The target is a DUF6894 domain-containing protein from Bradyrhizobium japonicum.

Target sequence: MPRYFFHVTHKRRELDREGYELPDEHAAWSEATVTAGQILQGLGEKLTPHREWRMEVVDESRNTLYVLRINAEKRT

Starting antibody Fv, numbered sequentially along each chain: VH: EVQLVESGGGLVQPGGSLRLSCAASGFSSSLRPTHWVRQAPGKGLEWVASILTVFDLIYYADSVKGRFTISADTSKNTAYLQMNSLRAEDTAVYYCARQTSSYLLYWGQGTLVTVSS VL: DIQMTQSPSSLSASVGDRVTITCRASQRDYGNYFLAWYQQKPGKAPKLLIYSADKLQSGVPSRFSGSRSGTDFTLTISSLQPEDFATYYCQQTNYQLQITFGQGTKVEIK

Computed backbone of the complex, before any changes:
Amino acid sequence: MPRYFFHVTHKRRELDREGYELPDEHAAWSEATVTAGQILQGLGEKLTPHREWRMEVVDESRNTLYVLRINAEKRT
Amino acid sequence: EVQLVESGGGLVQPGGSLRLSCAASGFSSSLRPTHWVRQAPGKGLEWVASILTVFDLIYYADSVKGRFTISADTSKNTAYLQMNSLRAEDTAVYYCARQTSSYLLYWGQGTLVTVSS
Amino acid sequence: DIQMTQSPSSLSASVGDRVTITCRASQRDYGNYFLAWYQQKPGKAPKLLIYSADKLQSGVPSRFSGSRSGTDFTLTISSLQPEDFATYYCQQTNYQLQITFGQGTKVEIK
């Protein structure tokens, strides 16, 4: 089963060294969206405007398959 | 391969304190949640606490809020559960578990905590 | 809070029987809800069997399967083996990393 890595950047980049075995890229995308939803809800008020966080989904060959970016702006 | 080893269980009087440790090998990074799950003798599994250090996310079951504190030292790949004001109903085997995706793929062997006079 | 109710609480079955265990969530799942099944033998940590409601974990025998219908989730053992004597738990995780287990189903083999 292929292995996928979920790197997170929030203030600084945190590398996923362990990874997770998933059957394909569709499963990896589903994993990323579920995880991001859980993180976003958990952050709540800690999600500050003008500070992006992102998740990068990378395969065993170091190809970046998906990038999820979360950013909020306060409009003036 | 991730392996988890709990330690710090034992016999303690009601009102006492214990600190449990969950040491990981094969890296438990700040990027994945660590959970404590307990099981009272002859009973089912009960979630206790969770930590995801990359986002400073910490959650507790209502039954332990204000008494238990989960923490982690990512440089040592170790999570902790500080248990204060222990009660008889806290008697259980305490497992640490590592979340991968939304399920618990890796579990430790458990450490027994007995709260008894 | 979502509660997970398993049924039955216990059952006895013969080797070769088809065994079905159900788990019901107290609220309708929305969007990104999913469920796992664990096997626990006496004195051992739980072991993941099924993830995402119907996907078999690596190394788990193909006699185990999971399915979902709305808020009802089913674990099936198509032909019970002696090593399947254990307690089985369903589990859900909410958006706040809070975990809910079913109360467990004890399977006894006769």

All structures here are computed, not measured, and each outcome reflects how a prediction model scores the interface.

## Candidate 1

Alanine goes in place of heavy Ser102, which hydrogen-bonds to target Gln38, and isoleucine in place of light Tyr95, which lies against target Gly37, Gln38 and Gln41.

The candidate ranks about level with the start, which is kept. Ala102 only grazes target Val34, and Ile95 retains just Gln41, so the lost contacts may matter little.

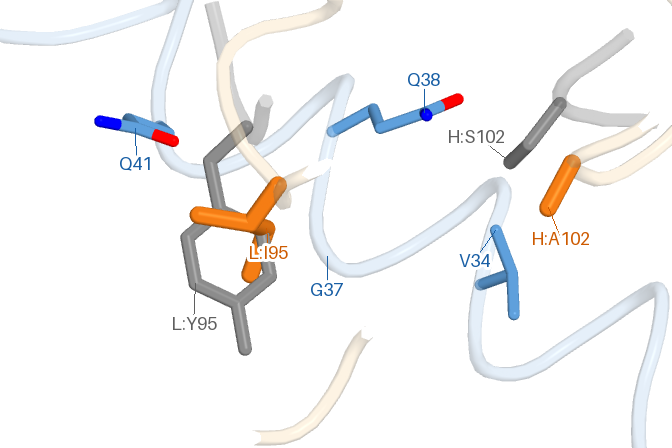
Isoleucine in place of light Tyr95 and alanine in place of heavy Ser102, by target Val34, Gly37, Gln38 and Gln41 (old side chains gray, new orange, target blue). Only one of the repeated predictions is pictured each time, with dashes for its possible hydrogen bonds; some don't hold up in repeat predictions, and the text doesn't count them.

## Candidate 2

This candidate has threonine in place of heavy Ser102, the partner of target Gln38, and arginine in place of light Tyr33, which has no consistent target contact.

Computed binding goes up sharply, making this the best design so far. Thr102 rests against Gln38 instead of hydrogen-bonding, while Arg33 finds no stable partner. Threonine's extra methyl may help, but the contacts hardly explain so large a gain, and neither change can be credited alone.

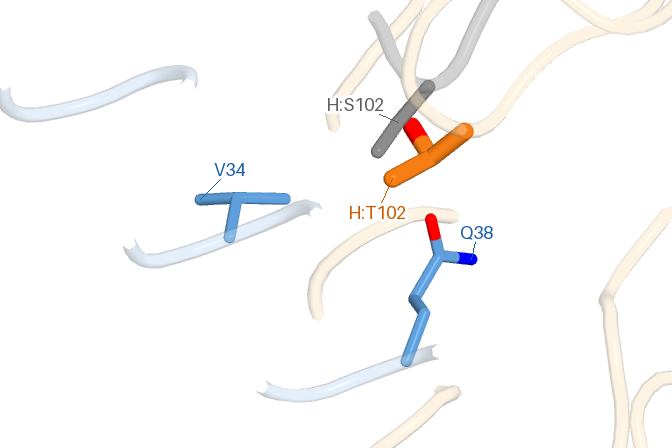
Threonine in place of heavy Ser102, by target Val34 and Gln38.

## Candidate 3

Proline goes in place of light Phe34, whose CDR-L1 ring leans on target Val34.

The modelled interaction gets weaker. Pro34 makes no lasting contact, probably being too short to cover that hydrophobic spot on the helix.

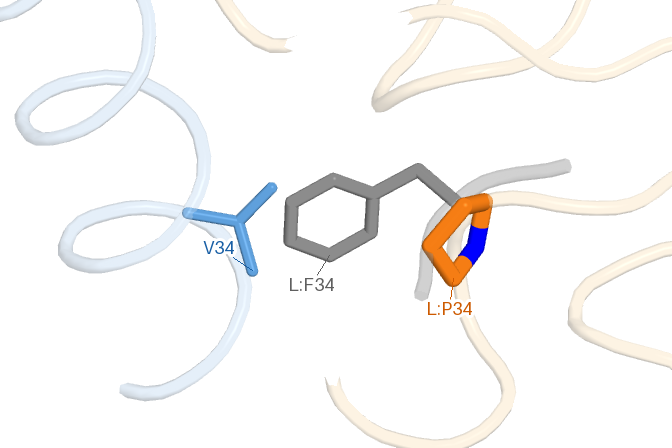
Proline in place of light Phe34, by target Val34.

## Candidate 4

Tyrosine goes in place of heavy Leu31, which nestles among target Val8, Glu14, Leu15 and Asp16. Isoleucine goes in place of heavy Tyr59, which hydrogen-bonds to the backbone of target Gly42.

The pair ranks lower than the best design so far. Tyr31 keeps only Val8 and Asp16, and Ile59 loses the target. Hydrogen bonds gained in CDR-H3 apparently cannot compensate.

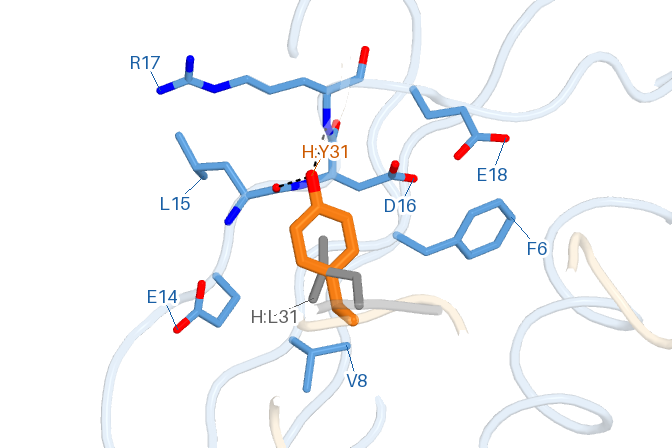
Tyrosine in place of heavy Leu31, by target Phe6, Val8 and Glu14 through Glu18.

## Candidate 5

Glycine goes in place of heavy Phe55, whose CDR-H2 ring sits among target Val8, His10, Ile39, Leu43 and Trp53.

The result is inferior by the score. Gly55 just brushes target Gly42 and Leu43, and the antibody shifts. The ring likely anchors the loop in this mostly hydrophobic pocket between helix and strands.

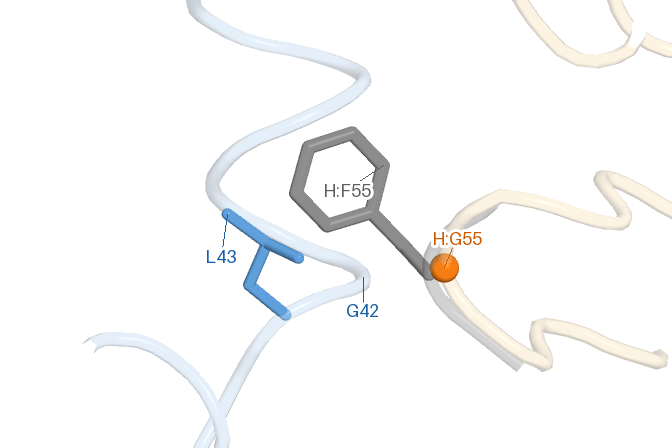
Glycine in place of heavy Phe55, by target Gly42 and Leu43, with the old binder overlaid on the new pose.

## Candidate 6

The heavy chain takes tryptophan in place of Leu52, valine in place of Phe55, leucine in place of Ser101 and arginine in place of Tyr106. Leu52 and Tyr106 graze target Ile39 and Glu18 respectively, Phe55 fills the pocket, and Ser101 hydrogen-bonds to target Tyr20 and Glu31.

Computed binding goes down. The pose moves, Val55 reaches only target Leu43, and Leu101 trades hydrogen bonds for packing. Trp52 meets target Gln38 and Ile39, while Arg106 pairs with Glu18 but nears the like-charged target Arg3. The emptier pocket is one plausible cause among several.

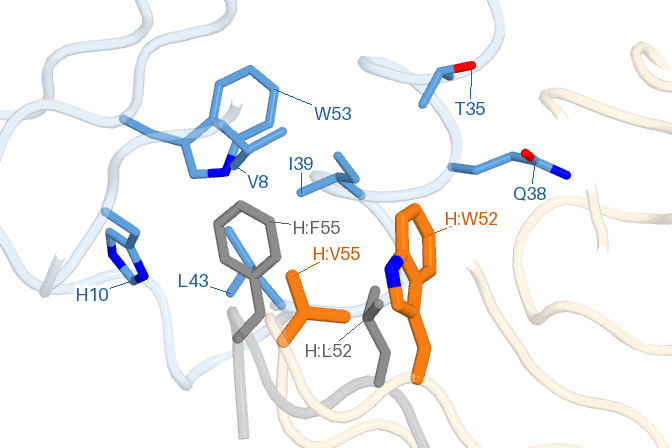
Valine in place of heavy Phe55 and tryptophan in place of heavy Leu52, by target Val8, Gln38, Ile39, Leu43 and Trp53.

## Candidate 7

Aspartate goes in place of heavy Ser30, a CDR-H1 hydrogen-bond partner of target Glu14.

This ranks lower. Asp30 puts a negative charge beside Glu14, probably turning attraction into repulsion.

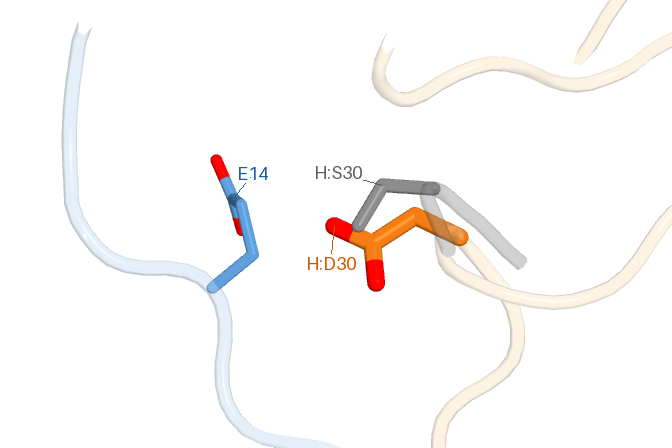
Aspartate in place of heavy Ser30, by target Glu14.

## Candidate 8

Tyrosine goes in place of heavy Leu31, tryptophan in place of heavy Phe55, arginine in place of heavy Ser101 and tyrosine in place of light Asn94. The heavy residues hold the target's Glu14 loop, pocket and Tyr20/Glu31 site respectively; Asn94 skims target Gln41.

The candidate is far inferior by the score. No reliable pose emerges, so contacts cannot be read. Every replacement is larger, and crowding is a possible cause.

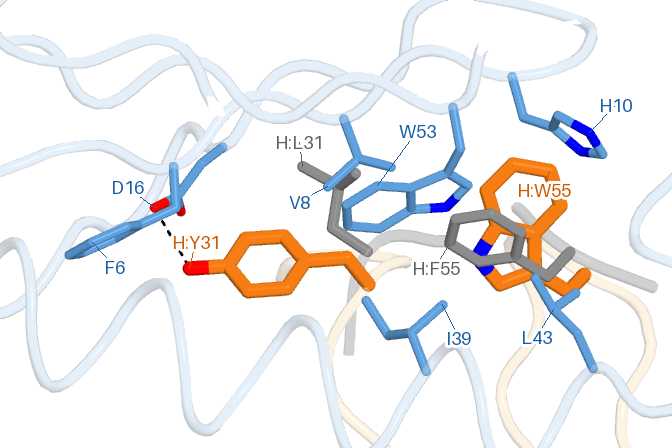
Tryptophan in place of heavy Phe55 and tyrosine in place of heavy Leu31, by target Phe6, Val8, Asp16, Leu43 and Trp53.

## Candidate 9

The heavy chain takes asparagine in place of Phe55, leucine in place of Arg98, isoleucine in place of Ser101 and serine in place of Thr102. Besides the pocket and Tyr20/Glu31 contacts, this involves Arg98's salt bridge to target Glu18 and Thr102's contact with target Gln38.

The modelled interaction gets much weaker, with no trustworthy placement of the antibody. A polar group in the pocket and hydrophobic groups facing acids could both contribute.

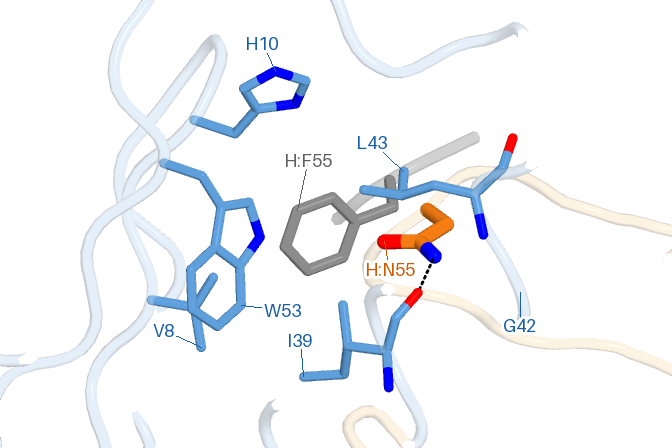
Asparagine in place of heavy Phe55, by target Val8, His10, Ile39, Leu43 and Trp53.

## Candidate 10

Tyrosine goes in place of heavy Phe55, adding a hydroxyl to the pocket ring.

Computed binding goes down. Tyr55 keeps target Ile39 and Leu43 and hydrogen-bonds to Trp53 and Lys46, but it loses Val8 and His10, as does neighbouring heavy Val54. Accommodating the hydroxyl seems to draw the loop away from that side.

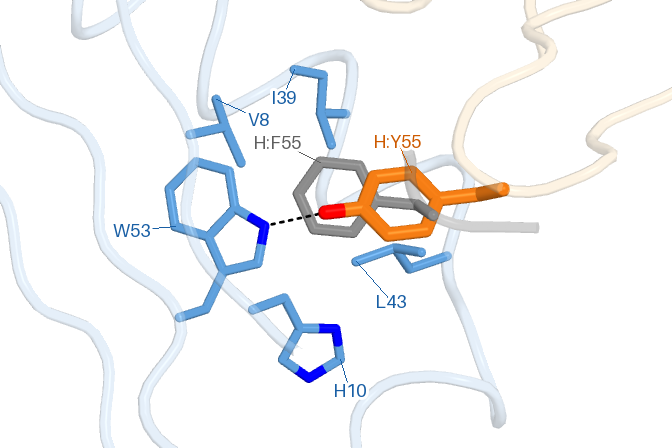
Tyrosine in place of heavy Phe55, by target Val8, His10, Ile39, Leu43 and Trp53.

## Candidate 11

Isoleucine goes in place of both heavy Leu31, by the target's Glu14 loop, and heavy Leu57, against target Gly42 and Leu43. Phenylalanine goes in place of heavy Tyr59, the Gly42 hydrogen-bond partner, and threonine in place of light Gln96, which grazes target Gln41 and Gly42.

The candidate ranks higher and becomes the best design so far. Ile31 meets target Phe6, Val8 and Asp16, Ile57 adds Ile39, and Phe59 lies over Gly42, while Thr96 makes only light contact. Light Arg33 gains a hydrogen bond to target Ser30. Better hydrophobic fit may explain the gain, though no change is isolated.

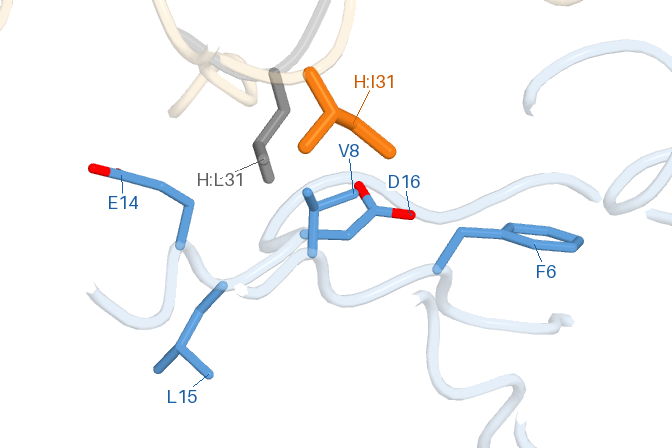
Isoleucine in place of heavy Leu31, by target Phe6, Val8, Glu14, Leu15 and Asp16.

## Candidate 12

Leucine goes in place of heavy Phe55, still the pocket's occupant.

The modelled interaction gets far weaker. Leu55 retains only target His10 and Leu43, and heavy Ser101 loses its hydrogen bond to target Glu31. The pocket appears to need phenylalanine's flat shape as well as its hydrophobicity.

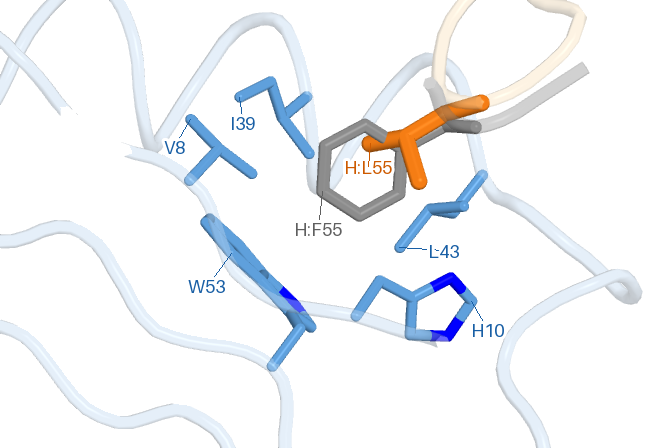
Leucine in place of heavy Phe55, by target Val8, His10, Ile39, Leu43 and Trp53.

## Candidate 13

Lysine goes in place of heavy Phe59, which covers target Gly42.

By the score, this is inferior. Lys59 hardly reaches Gly42, and light Arg33 loses its bonds to target Ser30 and Glu31. Glycine leaves the helix backbone exposed, which likely suits a ring better than a flexible, charged chain.

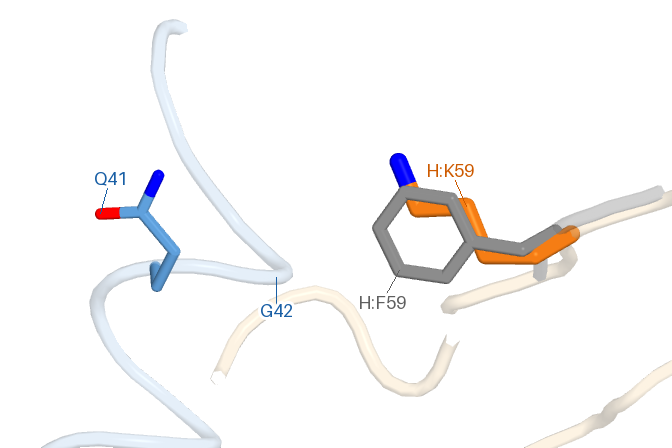
Lysine in place of heavy Phe59, by target Gln41 and Gly42.

## Candidate 14

Tryptophan goes in place of heavy Phe27, which touches target Arg17, and lysine in place of heavy Arg32, which forms salt bridges with target Asp16 and Glu18. Valine goes in place of heavy Ile57, beside the pocket, and phenylalanine in place of light Tyr95, against target Val34 and Gly37.

Computed binding goes down steeply. Trp27 moves to Glu18 and Phe95 toward target Gln38 and Gln41. Lys32 makes neither salt bridge, and Val57 keeps only target Gly42. Those losses are plausible causes, since arginine can span neighbouring acids and isoleucine reaches farther than valine.

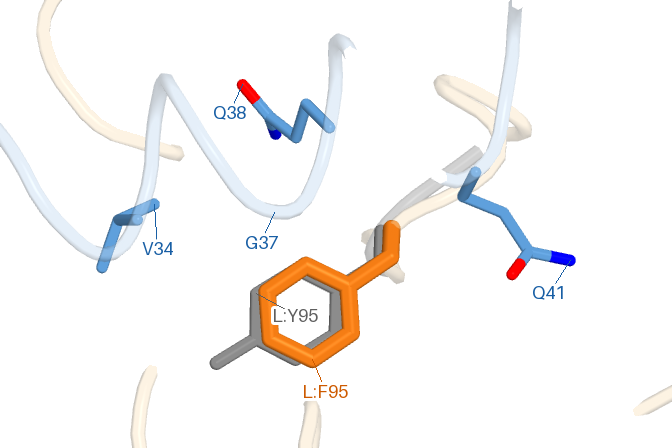
Phenylalanine in place of light Tyr95, by target Val34, Gly37, Gln38 and Gln41.

## Candidate 15

Isoleucine goes in place of light Asp29, a CDR-L1 residue without a regular target contact.

It proves superior by the score and becomes the best design so far. Ile29 has no regular contact either, so the interface offers no explanation. Removing negative charge or altering the loop's shape might help indirectly.

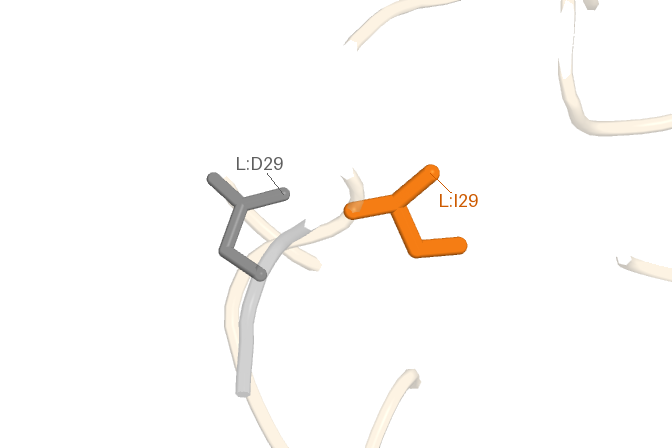
Isoleucine in place of light Asp29, with no target residue near enough to draw.

## Candidate 16

Proline goes in place of heavy Ile31, which touches target Val8, Glu14 and Asp16, and phenylalanine in place of heavy Ile57, against target Ile39, Gly42 and Leu43.

The pair ranks far lower. Pro31 keeps only Val8. Phe57 retains its partners, but heavy Phe59 leaves Gly42. Proline may distort CDR-H1, or the added ring may crowd CDR-H2.

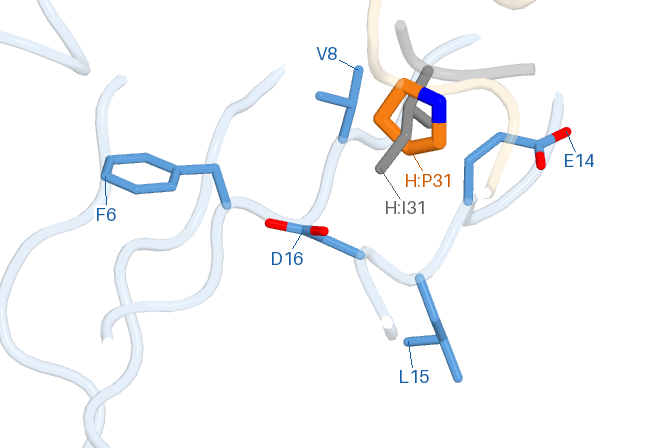
Proline in place of heavy Ile31, by target Phe6, Val8, Glu14, Leu15 and Asp16.

## The resulting design

Candidate 15 is the overall best: VH: EVQLVESGGGLVQPGGSLRLSCAASGFSSSIRPTHWVRQAPGKGLEWVASILTVFDIIFYADSVKGRFTISADTSKNTAYLQMNSLRAEDTAVYYCARQTSTYLLYWGQGTLVTVSS VL: DIQMTQSPSSLSASVGDRVTITCRASQRIYGNRFLAWYQQKPGKAPKLLIYSADKLQSGVPSRFSGSRSGTDFTLTISSLQPEDFATYYCQQTNYTLQITFGQGTKVEIK

It carries heavy Ile31, Ile57, Phe59 and Thr102 with light Ile29, Arg33 and Thr96. It ranks far higher than the start, and its interface is confidently predicted.

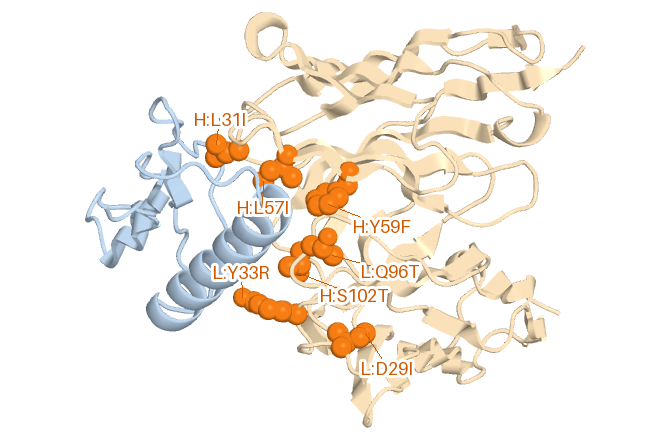
The final complex, target pale blue and binder pale orange, with changed side chains as orange spheres.

## What the predictions favor

The clearest preference is phenylalanine at heavy 55, among target Val8, His10, Ile39, Leu43 and Trp53. Glycine, tyrosine and leucine each rank lower as single changes. Around it, the predictions favor branched aliphatic residues at heavy 31 and 57, though these are tested only in combinations, and a ring at heavy 59 over target Gly42.

The target's acidic residues appear to want hydrogen-bond donors and positive charge: heavy Ser30 for Glu14, heavy Arg32 for Asp16 and Glu18, and heavy Ser101 and light Arg33 for Glu31. Along the helix, light Phe34 covers target Val34, and light Thr96 hydrogen-bonds to target Gln38 and Gln41. Heavy Thr102 and light Ile29 belong to the favored design, for reasons that remain uncertain.

The predictions argue against altering the pocket ring, placing an acid beside target Glu14, putting lysine at heavy 59 or proline at light 34, and enlarging several contact residues at once.